The target was the ribonuclease VapC from Verrucomicrobiota.

Target sequence: MPAFLLDTNVLSEIRKGPSRAQPEVWQWWLAMKDQPLFLSVMTLGEIRKGIDRIASRDQPQALLLERWLEEVKESFKAQLIDITPAIAERWGRLQAIRVLPEVDALLASTALHHDLTLVTRNEVDFDGLGVRVLNPFLKG

Starting nanobody, numbered sequentially rather than by an antibody scheme: QVQLVESGGGLVQAGGSLRLSCAASGSDISFYDAGWYRQAPGKQRELVAAIDPEGDINYADSVKGRFTLSRDNAKNTVYLQMNSLKPEDTAVYYCNVYMIRDYWGQGTQVTVSS

Predicted structure:
Amino acid sequence: MPAFLLDTNVLSEIRKGPSRAQPEVWQWWLAMKDQPLFLSVMTLGEIRKGIDRIASRDQPQALLLERWLEEVKESFKAQLIDITPAIAERWGRLQAIRVLPEVDALLASTALHHDLTLVTRNEVDFDGLGVRVLNPFLKG
Amino acid sequence: QVQLVESGGGLVQAGGSLRLSCAASGSDISFYDAGWYRQAPGKQRELVAAIDPEGDINYADSVKGRFTLSRDNAKNTVYLQMNSLKPEDTAVYYCNVYMIRDYWGQGTQVTVSS
């Protein structure tokens, strides 16, 4: 049974809903939303960072994102994956052979450790790492 | 958990008007995409109108200029004013809210006779 780890960009696109989301991503979401879907705790951190960076200059948007973050945490609950010692060591090994942004390397390490398919718009960045990748932003 | 209860459907002659209401409980719907879908017998469910949390409204082309979506945050309610109704508007109308999960009402029948 396939299981997926979503990155922040995919999750943010899904937030836009059927009217505003890129059609390819929305169609993928409709087909996959009842499958085993996971998030890294680092994705919560990225969302929090985004909220706090805009909080003083766009308070209404920050409030909407706060509610969204709460819904994401509730919807995923036990499907939020911690960074464990095993994942941290895998991250170290990846960074020794391939320079990646730290969060991307943590996502790849999480996906490899749990045998998940990483869902991302940046599939090329993960070439050669042994992680399965799916890019729902690609047109048919 | 969000619960949605539709009302206001019924039988109306072509050219007439109806106002659908969707009362929500369990959460503040101003944070959701909220709106209406419809499904005629033998057809797929289609979007009629939706309002996002920023207040932007999207209408299906087939209803533009005839239907008006509005939201009353104090009553936690979404309305669909349907004017100039046509027989092809006959369908079950469903209230929907979305943020990461869909929540649906039970549906309300709208029948437009010629």

Binding was never measured, and all structures and outcomes described here are computational predictions.

## Trial 1: D102→M

The predicted change in binding for D102→M was an increase. In the binder's CDR3, D102 had only grazed target K33, whereas M102 rested against target W26. A flexible, nonpolar side chain probably suited this aromatic surface better than a carboxylate. The variant became the parent sequence, the base for further swaps.

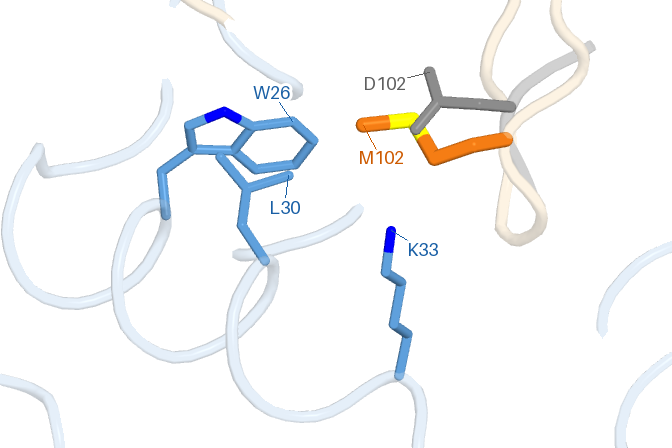
D102→M, with the old side chain in gray, the new one in orange and target W26, L30 and K33 in blue. Throughout, dashed lines are the polar contacts of just the one model drawn; the text follows the consensus of the predictions, so the two can differ.

## Trial 2: D33→E + E54→V + Y98→Q

Compared with the parent sequence, the binder carrying D33→E + E54→V + Y98→Q showed a large loss of predicted affinity. In CDR3, Y98 had touched target I14, G17, W26 and W29, hydrogen-bonding to W29 and the I14 backbone; Q98 retained only W26. In CDR2, V54 lost a hydrogen bond to target Q61, while E33 in CDR1 gained one to the target's S19 backbone. Removing the aromatic ring was plausibly costly, but its effect was not isolated. The swaps were discarded.

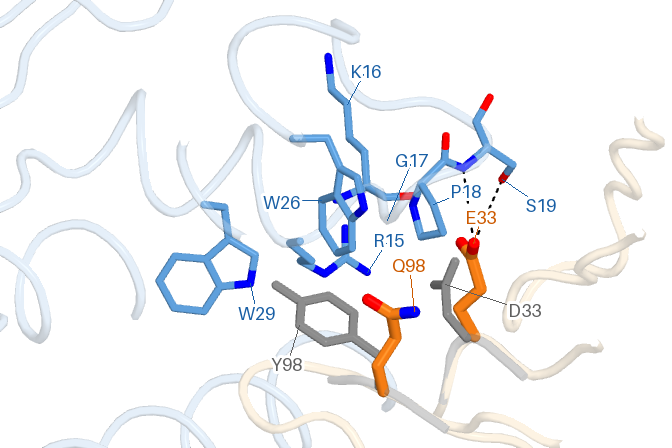
Y98→Q and D33→E, with target R15 through S19, W26 and W29.

## Trial 3: I51→L

The I51→L variant's predicted affinity stayed about level with that of the parent sequence. Neither side chain at this CDR2 position made lasting contact with the target, which probably explained the indifference. I51 was retained.

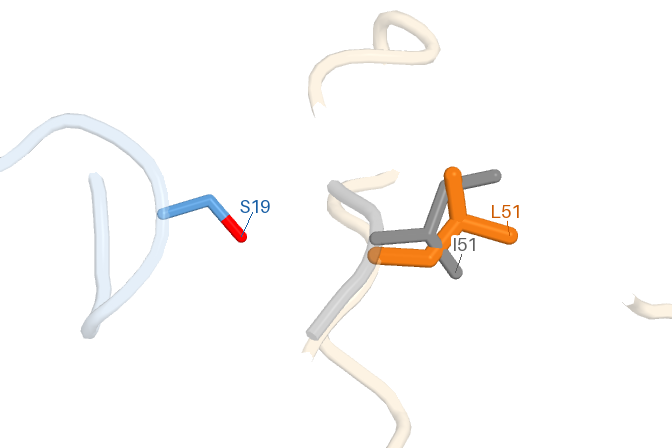
I51→L, with target S19.

## Trial 4: E54→D + M99→S + M102→D

With E54→D + M99→S + M102→D, binding was expected to decrease sharply relative to the parent sequence. The shorter D54 lost the hydrogen bond to target Q61. In CDR3, S99 traded methionine's packing against target W68 for a backbone hydrogen bond, and D102 left target W26 for a salt bridge with target K33. The new polar contacts apparently could not compensate for those lost, and none of the swaps was kept.

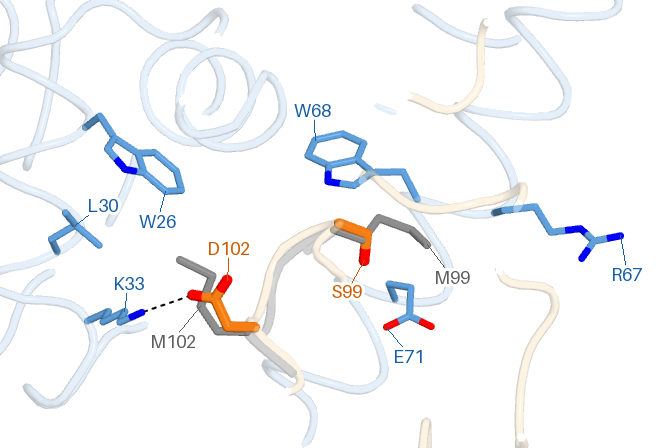
M99→S and M102→D, with target W26, L30, K33, R67, W68 and E71.

## Trial 5: I51→M + D52→Y

For I51→M + D52→Y, the predicted change from the parent sequence was negligible. Binder position 51 remained out of contact. In CDR2, Y52 replaced a salt bridge to target R20 with packing against that residue and a hydrogen bond to target S19. The exchange may have been roughly even, and the parent sequence stood.

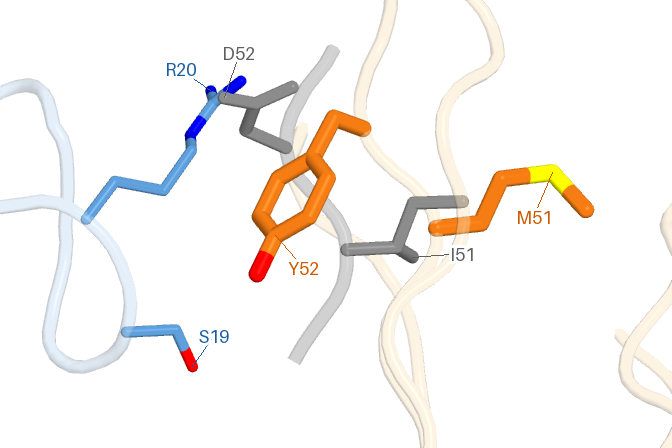
D52→Y and I51→M, with target S19 and R20.

## Trial 6: P53→L + I100→K + Y103→W

Against the parent sequence, the binder carrying P53→L + I100→K + Y103→W showed a steep loss of modelled affinity. P53 in CDR2 had touched target L64. In CDR3, I100 had lain against target W29, E71, S75 and F76, and Y103 had hydrogen-bonded to target E71. The variant could not be placed reliably, so its contacts were unknown. A charged lysine may have fitted poorly in the partly aromatic site. All three swaps were dropped.

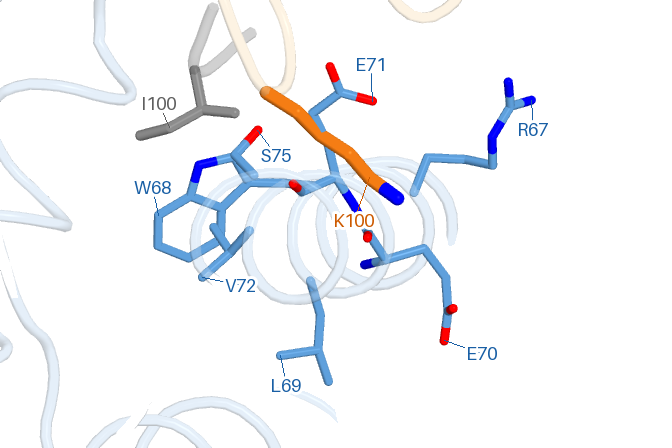
I100→K laid onto the earlier design's pose, with target R67 through V72 and S75.

## Trial 7: S30→G + D56→L + Y103→S

The S30→G + D56→L + Y103→S variant's predicted affinity sank below that of the parent sequence. G30 in CDR1 lost a marginal contact with target L64, and L56 in CDR2 leaned on target R20 much as aspartate had. S103 lost tyrosine's hydrogen bond to target E71. That loss, or the removal of a negative charge beside R20, could have contributed. The variant was set aside.

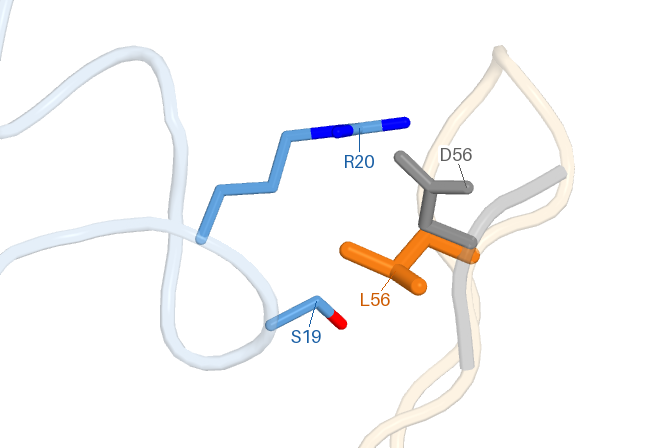
D56→L, with target S19 and R20.

## Trial 8: D52→E

Once D52→E was introduced, binding was expected to stay about level with the parent sequence. E52 preserved the salt bridge to target R20 and added packing against it, while binder I100 shifted from target W29 and F76 to W68 and V72. The longer acid offered no evident net advantage and was not adopted.

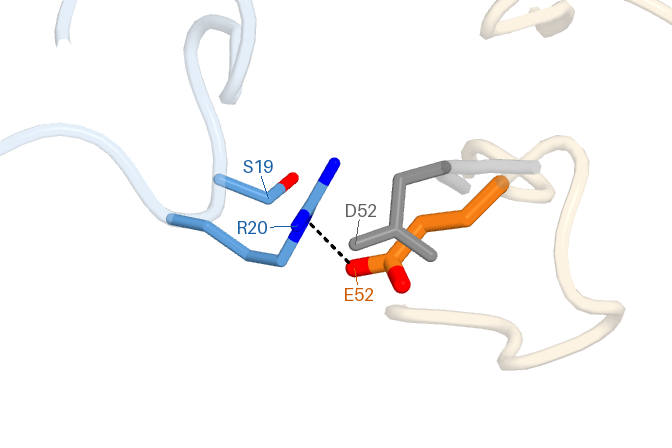
D52→E, with target S19 and R20.

## Trial 9: D33→N + Y98→F

The computed effect of D33→N + Y98→F was an increase in binding over the parent sequence. Binder D33 had touched target P18, whereas N33 hydrogen-bonded to the backbone of target R15, plausibly because an amide can donate a hydrogen bond where a carboxylate cannot. F98 stayed against target G17 and W26 without tyrosine's hydrogen bonds, suggesting that the hydroxyl was dispensable. Neither swap could be credited alone, and both entered the parent sequence.

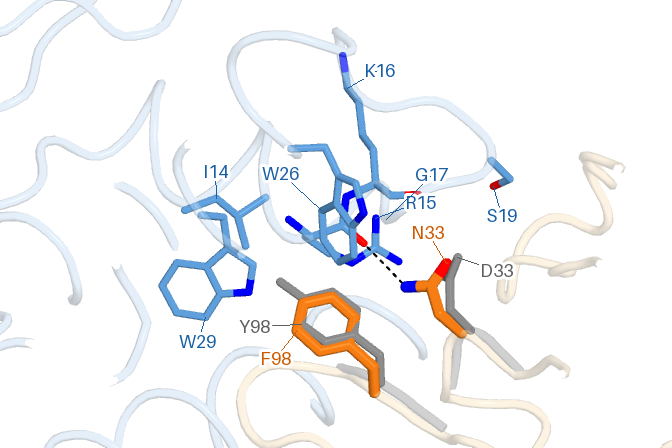
Y98→F and D33→N, with target I14 through G17, S19, W26 and W29.

## Trial 10: N33→E

Relative to the parent sequence, the binder carrying N33→E showed a large loss of predicted affinity. E33 gave up the hydrogen bond to the target's R15 backbone, instead touching G17 and P18 and bonding to S19. Binder D52 and E54 also lost their hydrogen bonds to target S19 and Q61, respectively. This single swap suggested that the site preferred a short, neutral amide to a longer acid, despite the latter's new contacts. N33 was retained.

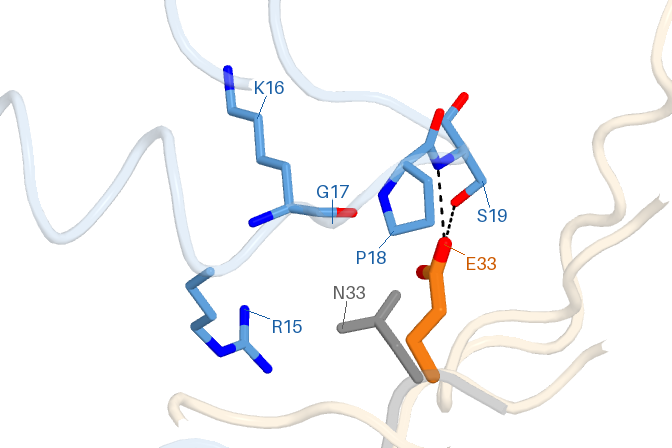
N33→E, with target R15 through S19.

## Trial 11: F98→H + M102→D

The F98→H + M102→D variant's modelled affinity fell below that of the parent sequence. H98 touched target W26 and W29 and hydrogen-bonded to the I14 backbone. M102 had rested on target W26 and K33, but D102 merely brushed W29 and K33. A cost for removing methionine would agree with trial 1, although the more polar ring at 98 may also have mattered. Neither swap was kept.

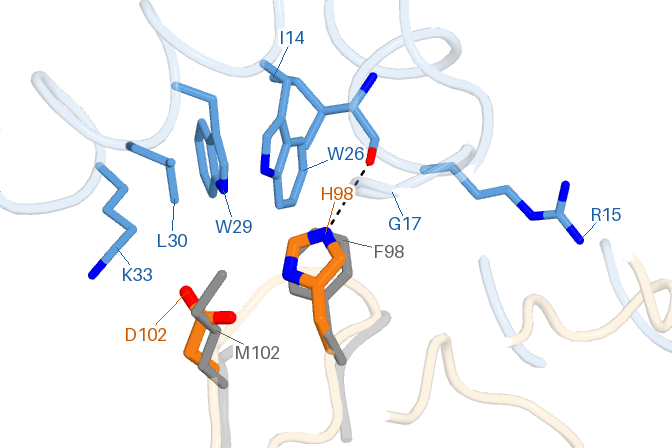
F98→H and M102→D, with target I14, R15, G17, W26, W29, L30 and K33.

## Trial 12: D28→T + A34→V + D52→T

With D28→T + A34→V + D52→T in place, binding was expected to increase relative to the parent sequence. CDR1 positions 28 and 34 had no persistent target contact before or after. T52 only skimmed target K16, S19 and R20, giving up aspartate's hydrogen bond to S19 and salt bridge to R20. The contacts therefore did not explain the gain. All three swaps were carried forward.

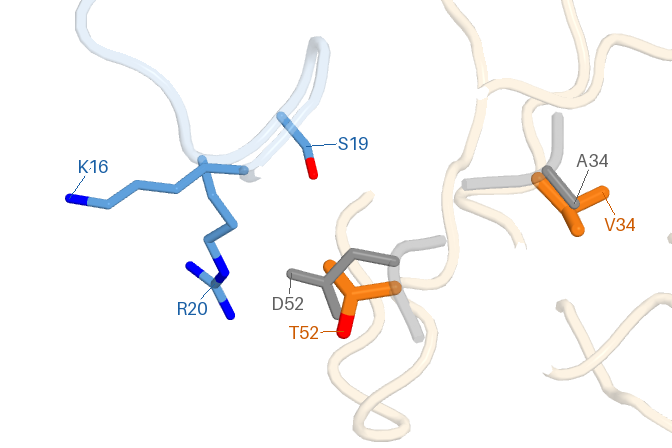
D52→T and A34→V, with target K16, S19 and R20.

## Trial 13: P53→D + M99→W

The predicted change for P53→D + M99→W was a large decrease in binding from the parent sequence. Binder P53 had lain against target L64, and M99 against target R67, W68 and E71. No dependable arrangement emerged for the variant. A charge beside leucine or a rigid indole in place of flexible methionine could each have been disruptive. Both swaps were rejected.

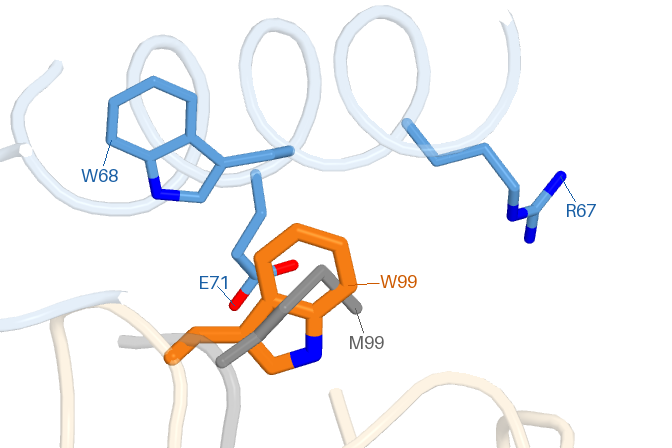
M99→W, with target R67, W68 and E71.

## Trial 14: S30→L + F31→L + N33→K

Compared with the parent sequence, the binder carrying S30→L + F31→L + N33→K showed far lower predicted affinity. In CDR1, S30 had grazed target L64, F31 had covered target L63, L64 and R67, and N33 had bonded to the target's R15 backbone. The variant's position was too uncertain to assign contacts. Loss of the ring and a lysine near the target's basic R15 and K16 were both possible causes. The parent sequence was unchanged.

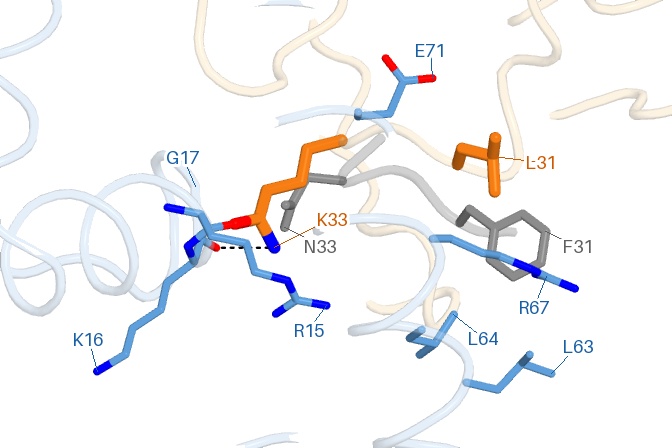
N33→K and F31→L, with target R15 through G17, L63, L64, R67 and E71.

## Trial 15: I100→V + R101→L

The I100→V + R101→L variant's computed affinity remained close to that of the parent sequence. V100 kept contact with target E71, V72 and S75 and exchanged W68 for F76. Its CDR3 neighbour L101 settled against target S75, which arginine had scarcely reached. A smaller branched residue at 100 thus seemed tolerable in this pairing, but the swaps were not adopted.

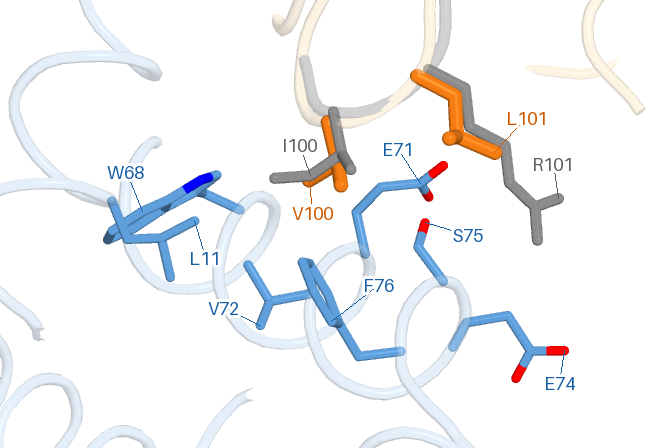
I100→V and R101→L, with target L11, W68, E71, V72, E74, S75 and F76.

## Trial 16: F31→I + T52→V + M102→W

Once F31→I + T52→V + M102→W were introduced, binding was expected to fall far below that of the parent sequence. I31 kept target R67 but lost L63 and L64. V52 made firmer contact with target R20, and W102 added target W29 and K33 to methionine's contacts with W26 and L30. Uncovering L63 and L64 may have outweighed these additions, although the swaps were not separated. The variant was discarded.

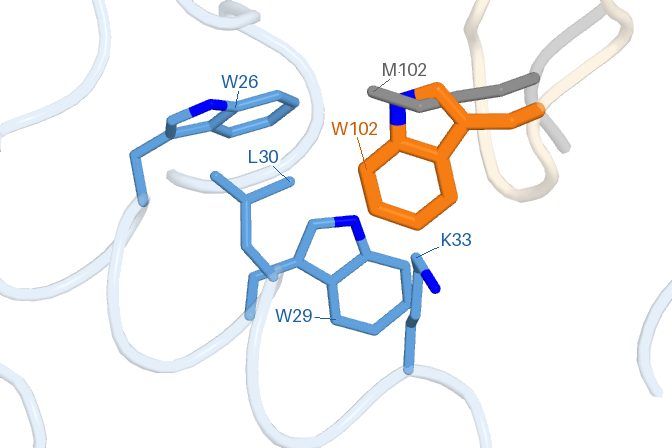
M102→W, with target W26, W29, L30 and K33.

## The final design and the target's preferences

The best design arose in trial 12 and carried D28→T + D33→N + A34→V + D52→T + Y98→F + D102→M. It was predicted to bind far better than the starting nanobody, with a confidently modelled interface.

Final sequence: QVQLVESGGGLVQAGGSLRLSCAASGSTISFYNVGWYRQAPGKQRELVAAITPEGDINYADSVKGRFTLSRDNAKNTVYLQMNSLKPEDTAVYYCNVFMIRMYWGQGTQVTVSS

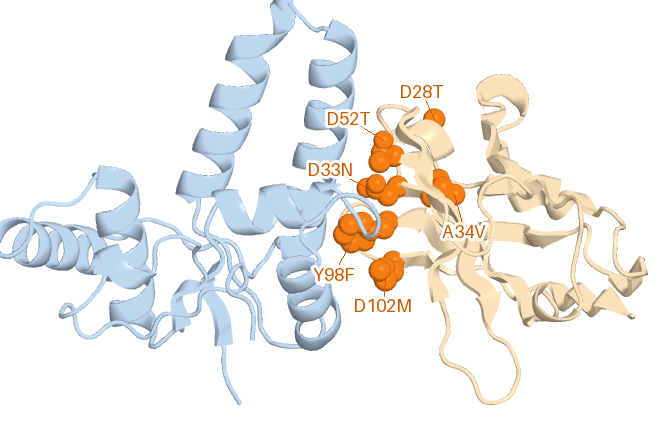
The final complex, with the target in pale blue, the binder in pale orange and side chains that differ from the start as orange spheres.

The predictions favored a hydrophobic CDR3 against the target's helices: an aromatic ring at binder position 98 for target I14, W26 and W29, methionine at 99 for R67, W68 and E71, a branched aliphatic residue at 100 for the surface around V72, and methionine at 102 for W26 and L30. Binder F31 covered target L63 and L64, with binder P53 also against L64.

Around the target's R15 to R20 stretch, the favored contacts were mostly polar. Binder N33 bonded to the R15 backbone, and binder E54 formed a salt bridge with R15 and a hydrogen bond with Q61. Binder D56 and N58 met R20, while framework L47 rested on P18. Binder positions 51 and 52 tolerated several side chains, and the salt bridge from 52 was dispensable.

Single swaps argued most clearly against glutamate at binder position 33 and aspartate at 102. On the weaker evidence of combined swaps, the predictions also disfavored removing the rings at 31, 98 or 103, placing charges at 53 or 100, lysine at 33, shorter side chains at 54, and serine or tryptophan at 99.